# Design review: a nanobody against the Spo0A C-terminal domain

A helical histidine, able both to stack against rings and to form hydrogen bonds, sat in the middle of the site. The target was a Lachnospiraceae protein containing the C-terminal domain of sporulation initiation factor Spo0A, and the binder was a 117-residue nanobody. All structures and binding effects described here were computed, not measured.

Target sequence: MHTKDRIIRQFGITSKYKGYRYLLDAIHIAAENYDECLKVTKDIYPVIAHKYGVTKVSVERDIRTVIEKCWDNNKAYLQELSGYKLSRCPSNSEFIDIIAYKVYCSK

Starting nanobody: QLQLVESGGGLVQAGGSLRLSCTASGSYAYAGWFRQGPGKEREFVAYINDDGSLTYYADSVKGRFTISRDNAKNTLYLQMNSLKSEDTAVYYCAADTDWDGYEYRVWGKGTRVTVSS

Folding the sequences together gives this model.
């Protein structure tokens, strides 16, 4: 099981969410290119939209839904991963960066 | 309306190589390759962004296939090395035009690749 999959499972999120696969792909792309400081809207969402034949808006929305569920299920774990206090559910970009950094460092 | 024409498909022995080309009638932004094997759904193969600085591959082809583009020729390429029987499929190029807030995709007609064992 890849590191990103193991981490996301700790939030109680599985493939039943449409955005689950989008989120995993987004984390993968971000981690593989971590030193390039990719932008989610410009660089990441288009890859996923192209891969799955959906719109960038749908990708963003479906990822947002999953991230909010991760926050609702286990915000303490997300704060542990980030290493800083999170007073609210992070943006898609911030969430992806938090997890991508862990994946990037585990290589 | 943007049109895409694939070429380069054919019969090749396992372990062999082929290079596919996709020539566009005009410029496009993001592009990629998909394939459909016998009795299977169309699946993603590779993606390239507008200037070629970012590529992304399906796990099944990573390390064996390379996507590239020549924007001066409006042409997309897929270099396929170390071909396996599982790579047998009709290969389609797909391109997204550059636009804000709405995506639509143009597909080529496909080019057939057969990998014999």
């Amino acid at each position: 099981m890849h590191t990103k999959d193991r981490i996301i499972r700790q939030f109680g999120i599985t493939s039943k969410y449409k955005g689950y696969r989008y989120l995993l792909d987004a984390i993968h792309i971000a981690a593989e290119n971590y030193d390039e400081c990719l932008k989610v809207t410009k660089d990441i969402y288009p890859v996923i939209a192209h891969k799955y034949g959906v719109t960038k808006v749908s990708v963003e929305r479906d990822i947002r839904t999953v991230i909010e569920k991760c926050w609702d299920n286990n915000k303490a774990y997300l704060q542990e991963l980030s290493g800083y206090k999170l007073s609210r559910c992070p943006s898609n970009s911030e969430f992806i960066d938090i997890i991508a950094y862990k994946v990037y460092c585990s290589k | 309306q943007l049109q895409l024409v694939e070429s380069g498909g054919g019969l090749v022995q396992a372990g062999g190589s082929l290079r596919l080309s996709c020539t566009a009638s005009g410029s496009y932004a993001y592009a990629g390759w998909f394939r459909q094997g016998p009795g299977k759904e169309r699946e993603f193969v590779a993606y390239i962004n507008d200037d070629g600085s970012l590529t992304y591959y399906a796990d099944s082809v990573k390390g064996r296939f390379t996507i590239s583009r020549d924007n001066a020729k409006n042409t997309l390429y897929l270099q396929m090395n170390s071909l396996k029987s599982e790579d047998t499929a009709v290969y389609y190029c797909a391109a997204d035009t550059d636009w804000d807030g709405y995506e639509y995709r143009v597909w080529g007609k496909g080019t057939r690749v057969t990998v014999s064992s």

Numbering is sequential along each chain and follows no antibody scheme. At the start, that histidine, target H50, lay against binder F34 and Y47 and hydrogen-bonded with binder D96, R105 and the G32 backbone. Nearby, binder Y30 rested on target P46, and binder Y56 covered target H28, I29 and V47. Each mutant was built on the baseline, the best design up to that point.

## 1. Y47F

Compared with the starting design, Y47F was predicted to enhance affinity. Just ahead of CDR2, either ring lay against target P46, V47 and H50. The tyrosine made no hydrogen bond to the target, so removing its hydroxyl may have eased burial on this largely nonpolar patch. The mutant became the baseline.

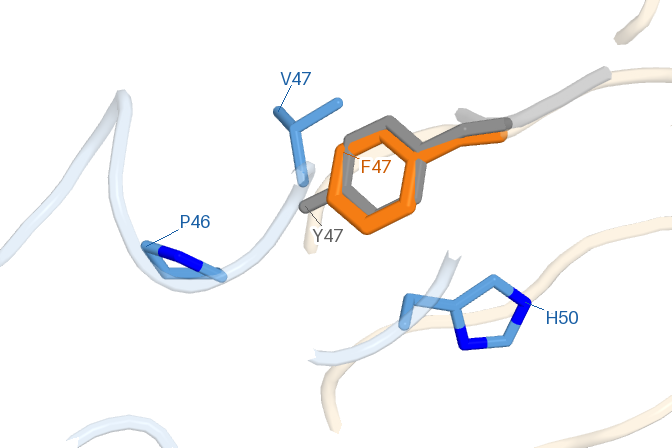
Y47F, with the old side chain in gray, the new one in orange, and target P46, V47 and H50 in blue. Only one of the repeated predictions is pictured each time, with dashes for its possible hydrogen bonds; the description keeps to bonds found in a majority of the models.

## 2. N49I and D98Y

Predicted affinity after N49I and D98Y stood far below the baseline's, and no reliable complex emerged. Binder N49 had lacked a steady partner, whereas D98 in CDR3 had formed a salt bridge with target K56. Losing that charge pair was a plausible cause, though neither mutation was tried alone.

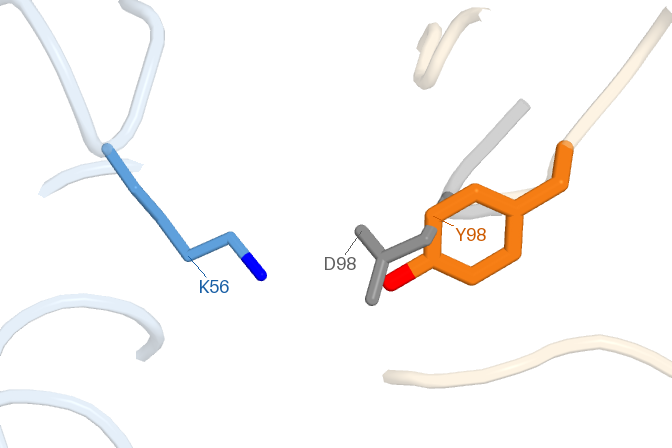
D98Y beside target K56.

## 3. Y56K and R105Y

The takeaway for Y56K and R105Y was that modelled binding deteriorated sharply. The nanobody could not be placed with confidence. Lysine replaced the ring covering target H28, I29 and V47, and tyrosine replaced the arginine bonded to target H50; either could have been responsible.

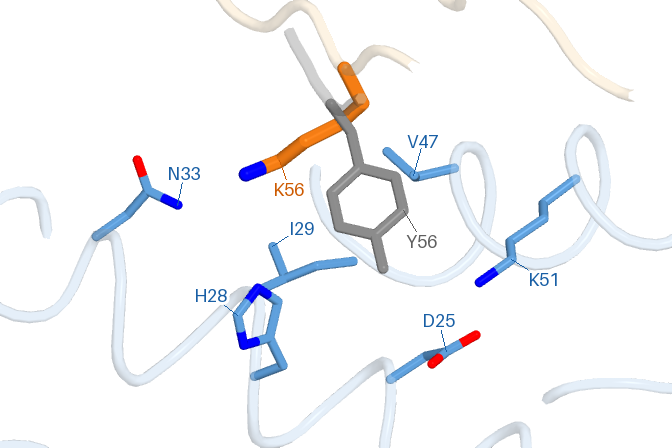
Y56K near target H28, I29 and V47.

## 4. Y30H and L54Q

With Y30H and L54Q, the complex was expected to form far less readily. Binder H30 in CDR1 still touched target P46, and Q54 in CDR2 added a hydrogen bond to the backbone of target D43. The nanobody shifted, and its W99 met target K56. These contacts did not explain the decline.

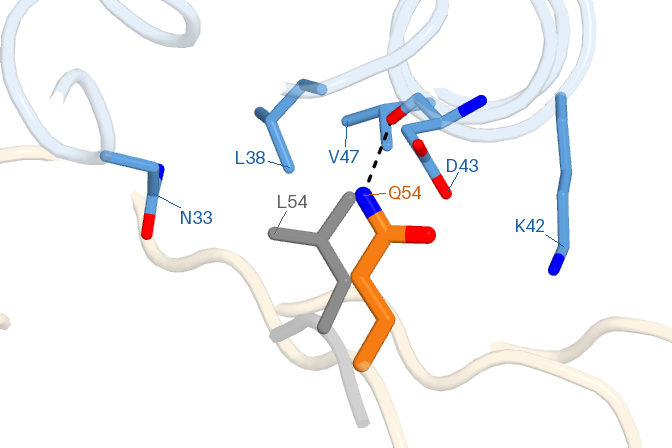
L54Q near target L38, K42 and D43.

## 5. S53T and R105L

Introducing S53T and R105L was predicted to weaken binding. Binder position 53 made no lasting contact either way. In CDR3, leucine still touched target H50 but could not supply arginine's hydrogen bonds, and the bond from binder G32 also disappeared. New CDR3 contacts with target K56 and V57 apparently did not compensate.

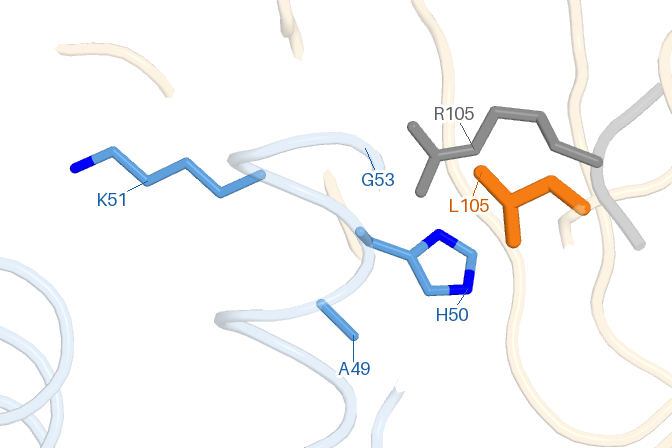
R105L near target A49, H50 and G53.

## 6. F47W and L54M

Relative to the baseline, F47W with L54M was predicted to reduce affinity greatly, leaving no dependable pose. Tryptophan may have been too bulky for phenylalanine's place against target P46, V47 and H50, although replacing the leucine on target D43 could also have contributed.

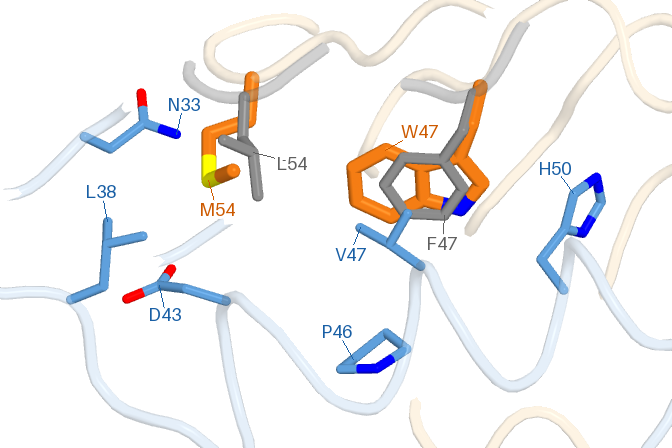
F47W and L54M near target D43, P46, V47 and H50.

## 7. A31G and Y56W

Computed affinity after A31G and Y56W stood above the baseline's. Binder residue 31 only grazed target H50, before and after. Just beyond CDR2, tryptophan kept the contacts with target H28, I29 and V47 and extended to E32. Its broader ring was the likelier contributor, but the effects were not separated. Both mutations were carried forward.

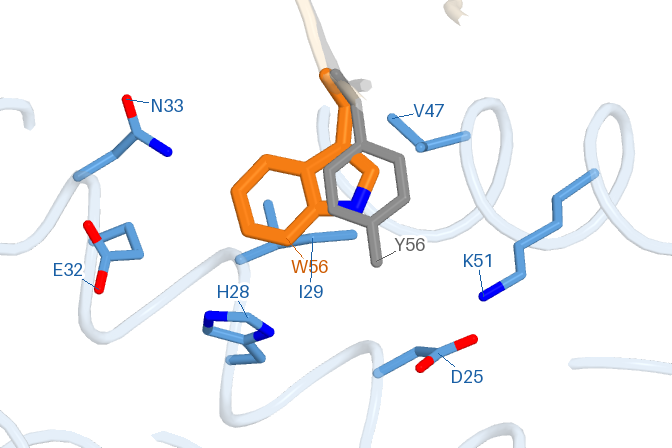
Y56W with target H28, I29, E32 and V47.

## 8. R105L

For R105L alone, the verdict was a steep deterioration in predicted binding. Hydrogen bonds to the target's H50 side chain and its A49 and H50 backbone vanished, as did the bond from binder G32. These losses seemed to outweigh gains elsewhere, including a salt bridge between binder D96 and target K56.

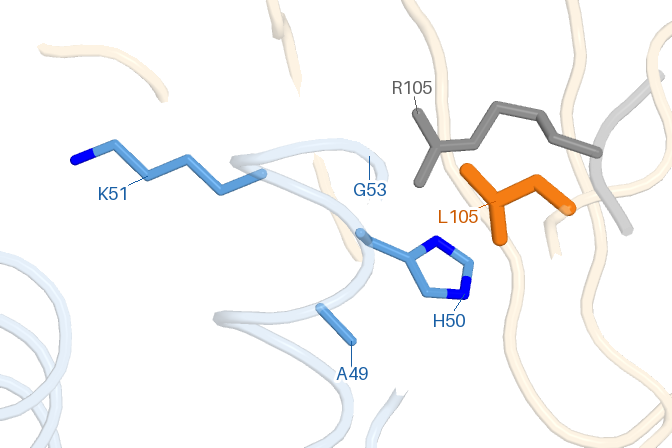
R105L beside target A49, H50 and K51.

## 9. R105K

When the binder carried R105K, the complex was predicted to form less readily. Lysine kept the charge and a bond to the backbone of target H50, but lost the bonds to that side chain and to target A49. Charge alone therefore seemed a poor substitute for arginine's branched group of hydrogen-bond donors.

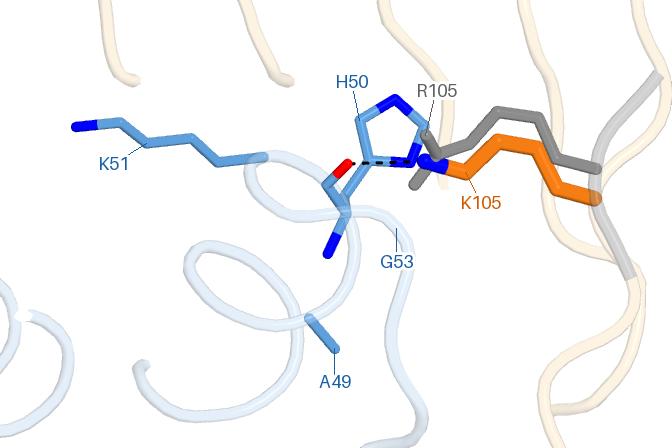
R105K beside target A49, H50 and K51.

## 10. G31N and D96Y

With G31N and D96Y introduced, binding was expected to weaken severely, and no convincing arrangement was found. Binder G31 had skimmed target H50, and D96 in CDR3 had hydrogen-bonded to it. Both replacements were larger and may have crowded the histidine.

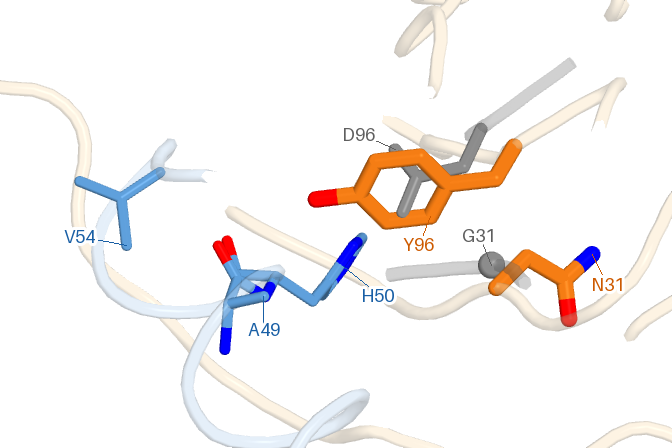
D96Y and G31N near target A49, H50 and V54.

## 11. W56N

Against the baseline, W56N was predicted to reduce affinity substantially. Asparagine reached only target V47, giving up H28, I29 and E32. This single mutation suggested that the patch needed a broad ring, whose coverage a short polar side chain could not match.

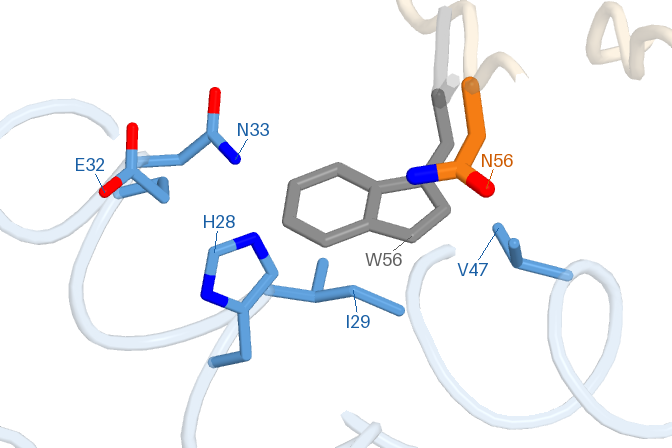
W56N with target H28, I29, E32 and V47.

## 12. L54D

Modelled affinity after L54D fell far below the baseline's, with no trustworthy pose. Leucine had rested against target D43, so the mutation probably brought two negative charges together while removing a nonpolar contact.

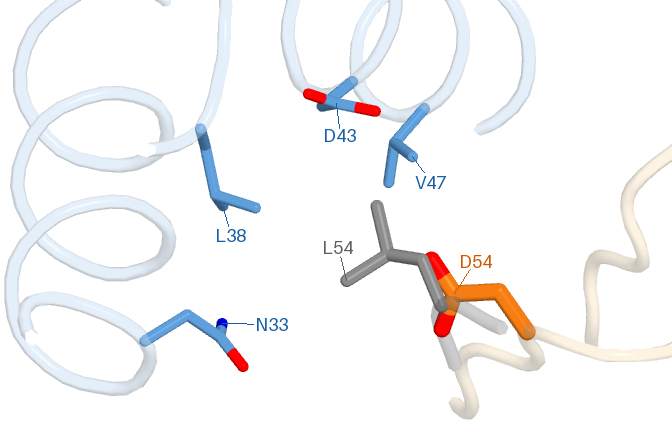
L54D near target L38, D43 and V47.

## 13. D50E and D96A

The takeaway for D50E and D96A was that predicted binding improved. Neither new residue held a steady target contact. Target H50 lost its hydrogen bonds with binder D96, G32 and R105, but gained one with the binder's A46 backbone and met the rings of Y30 and F44. The smaller alanine may have let the histidine settle among aromatics, though a role for D50E could not be excluded. Both joined the baseline.

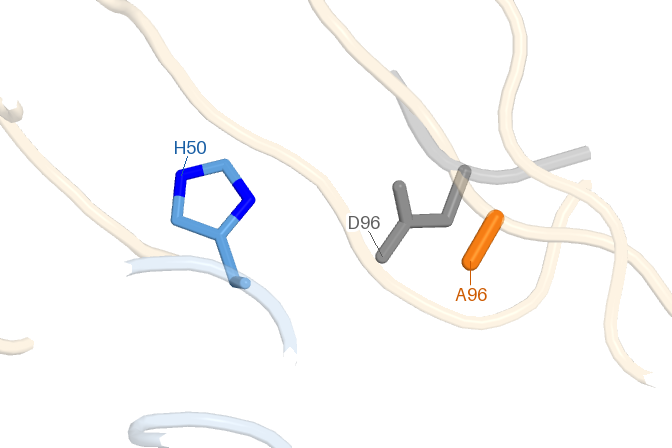
D96A beside target H50.

## 14. F47L

After F47L, the complex was expected to form much less readily. Leucine touched target H50 and K51 but left P46 and V47. The binder moved, and its F34, F44 and A46 all lost hold of target H50. The flat ring had probably helped seat the whole interface.

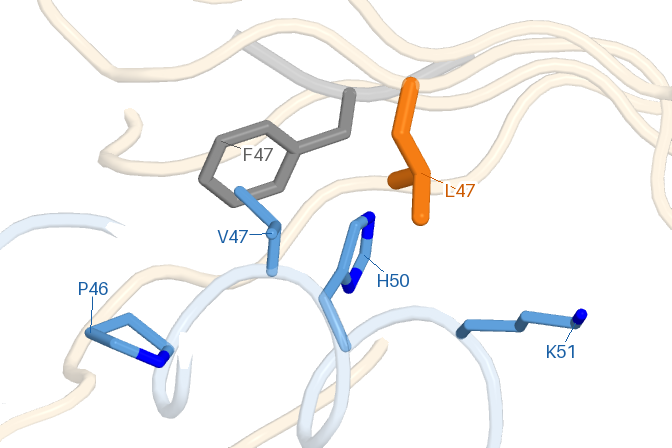
F47L with target P46, V47, H50 and K51.

## 15. F47V and R105I

Introducing F47V and R105I was predicted to weaken binding greatly, and the mutant had no credible placement. Valine removed the ring lying on target P46, V47 and H50. Isoleucine's side chain could not replace arginine's hydrogen bonds, which in this baseline went to the backbone of target A49 and V54. Both losses may have mattered.

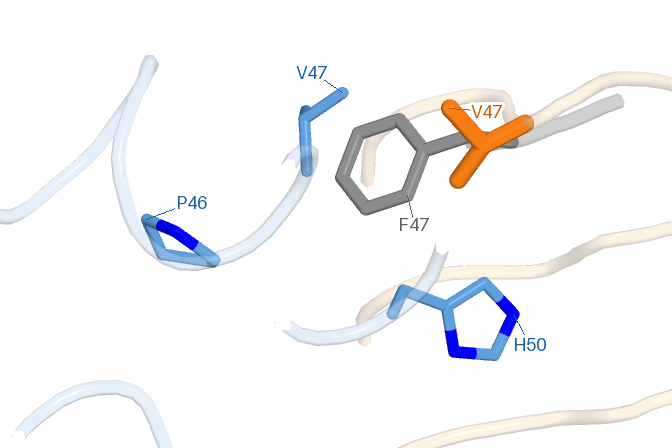
F47V with target P46, V47 and H50.

## 16. Y30I and E103V

Compared with the baseline, Y30I with E103V was predicted to cut affinity sharply. Binder E103 in CDR3 had lain along target K56 and bonded to its backbone; valine instead met target A49 and H50. Binder I30 kept target P46 and H50 and added V47, but the pose changed, and binder F34 and F44 left the histidine. The new nonpolar contacts apparently could not offset that disruption.

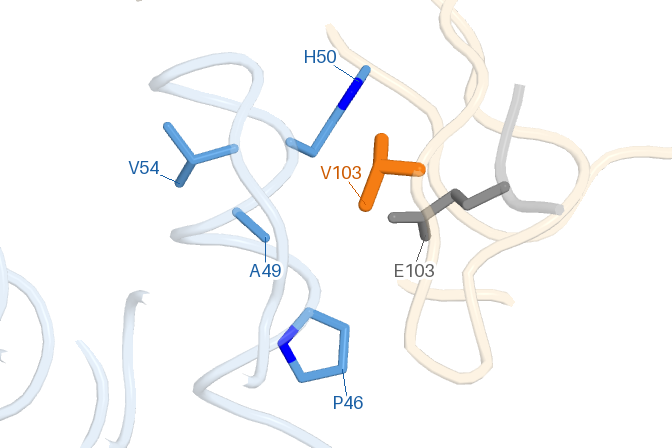
E103V near target A49, H50 and V54, with the old binder laid onto the new pose.

## 17. Y30F

Predicted affinity after Y30F stood below the baseline's. The ring stayed on target P46 but left H50, as did binder F44 and A46. The hydroxyl had made no hydrogen bond to the target, so any support it gave this arrangement was presumably indirect.

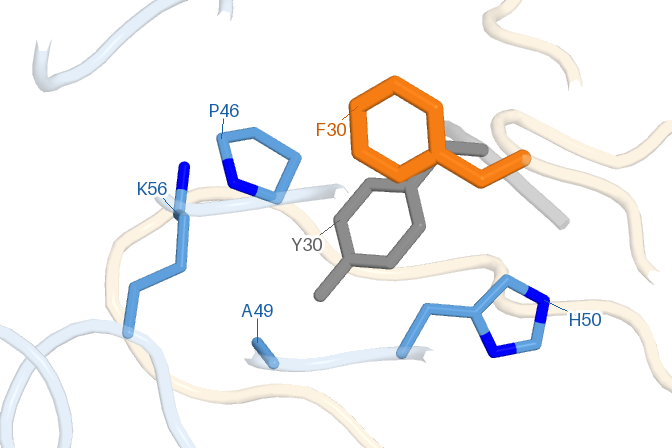
Y30F near target P46, A49 and H50.

## 18. F47Y

The upshot of F47Y was that computed binding deteriorated. The restored tyrosine still contacted target P46, V47 and H50, but binder Y30, F44 and A46 lost the histidine. A salt bridge gained between binder K62 and target E32 did not make up the difference. As in the first mutant, this patch appeared to prefer a ring without a hydroxyl.

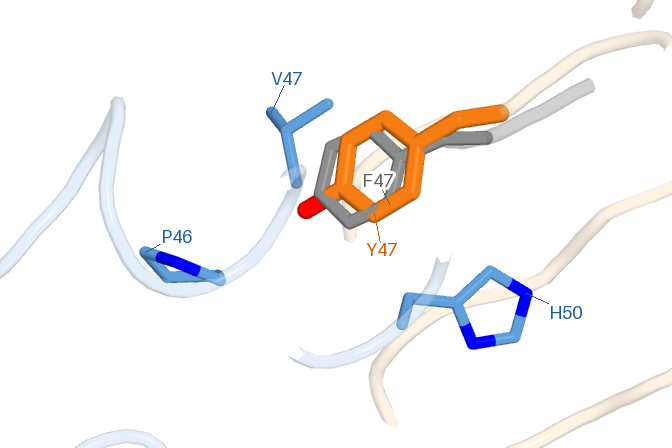
F47Y with target P46, V47 and H50.

## What the predictions favored

The best design was mutant 13, carrying A31G, Y47F, D50E, Y56W and D96A. It was predicted to bind far better than the start, with a confidently modelled interface.

Final nanobody: QLQLVESGGGLVQAGGSLRLSCTASGSYAYGGWFRQGPGKEREFVAFINEDGSLTWYADSVKGRFTISRDNAKNTLYLQMNSLKSEDTAVYYCAAATDWDGYEYRVWGKGTRVTVSS

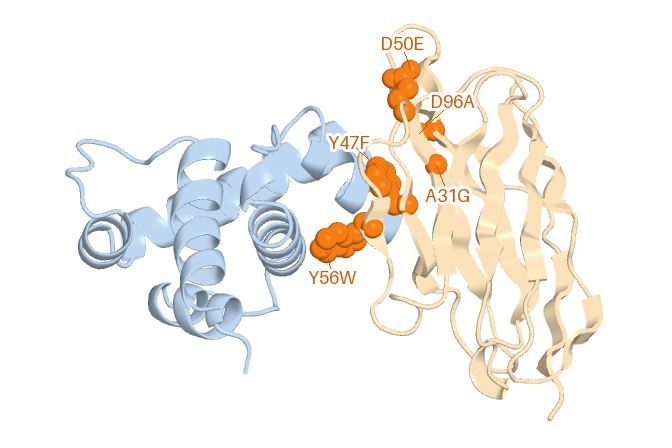
The final complex, with the target in pale blue, the binder in pale orange and side chains that differ from the start as orange spheres.

The predictions favored an aromatic enclosure for target H50, built from binder Y30, F34, F44 and F47, with a backbone hydrogen bond from binder A46. Phenylalanine did best at binder position 47, and tyrosine at 30. Tryptophan at binder position 56 gave the broadest cover of target H28, I29, E32 and V47. Around this core, the favored binder kept L54 against target D43, E103 along target K56, and R105 bonded to the target backbone. A small residue at 96 was compatible with this arrangement, at least alongside D50E.

The single mutations argued against a hydroxyl or an aliphatic side chain at binder position 47, removing the hydroxyl at 30, a negative charge at 54, a short polar residue at 56, and leucine or lysine at 105. Extra bulk at 31, 47 and 96 also looked unfavorable in the predictions, though it was tried only in double mutants.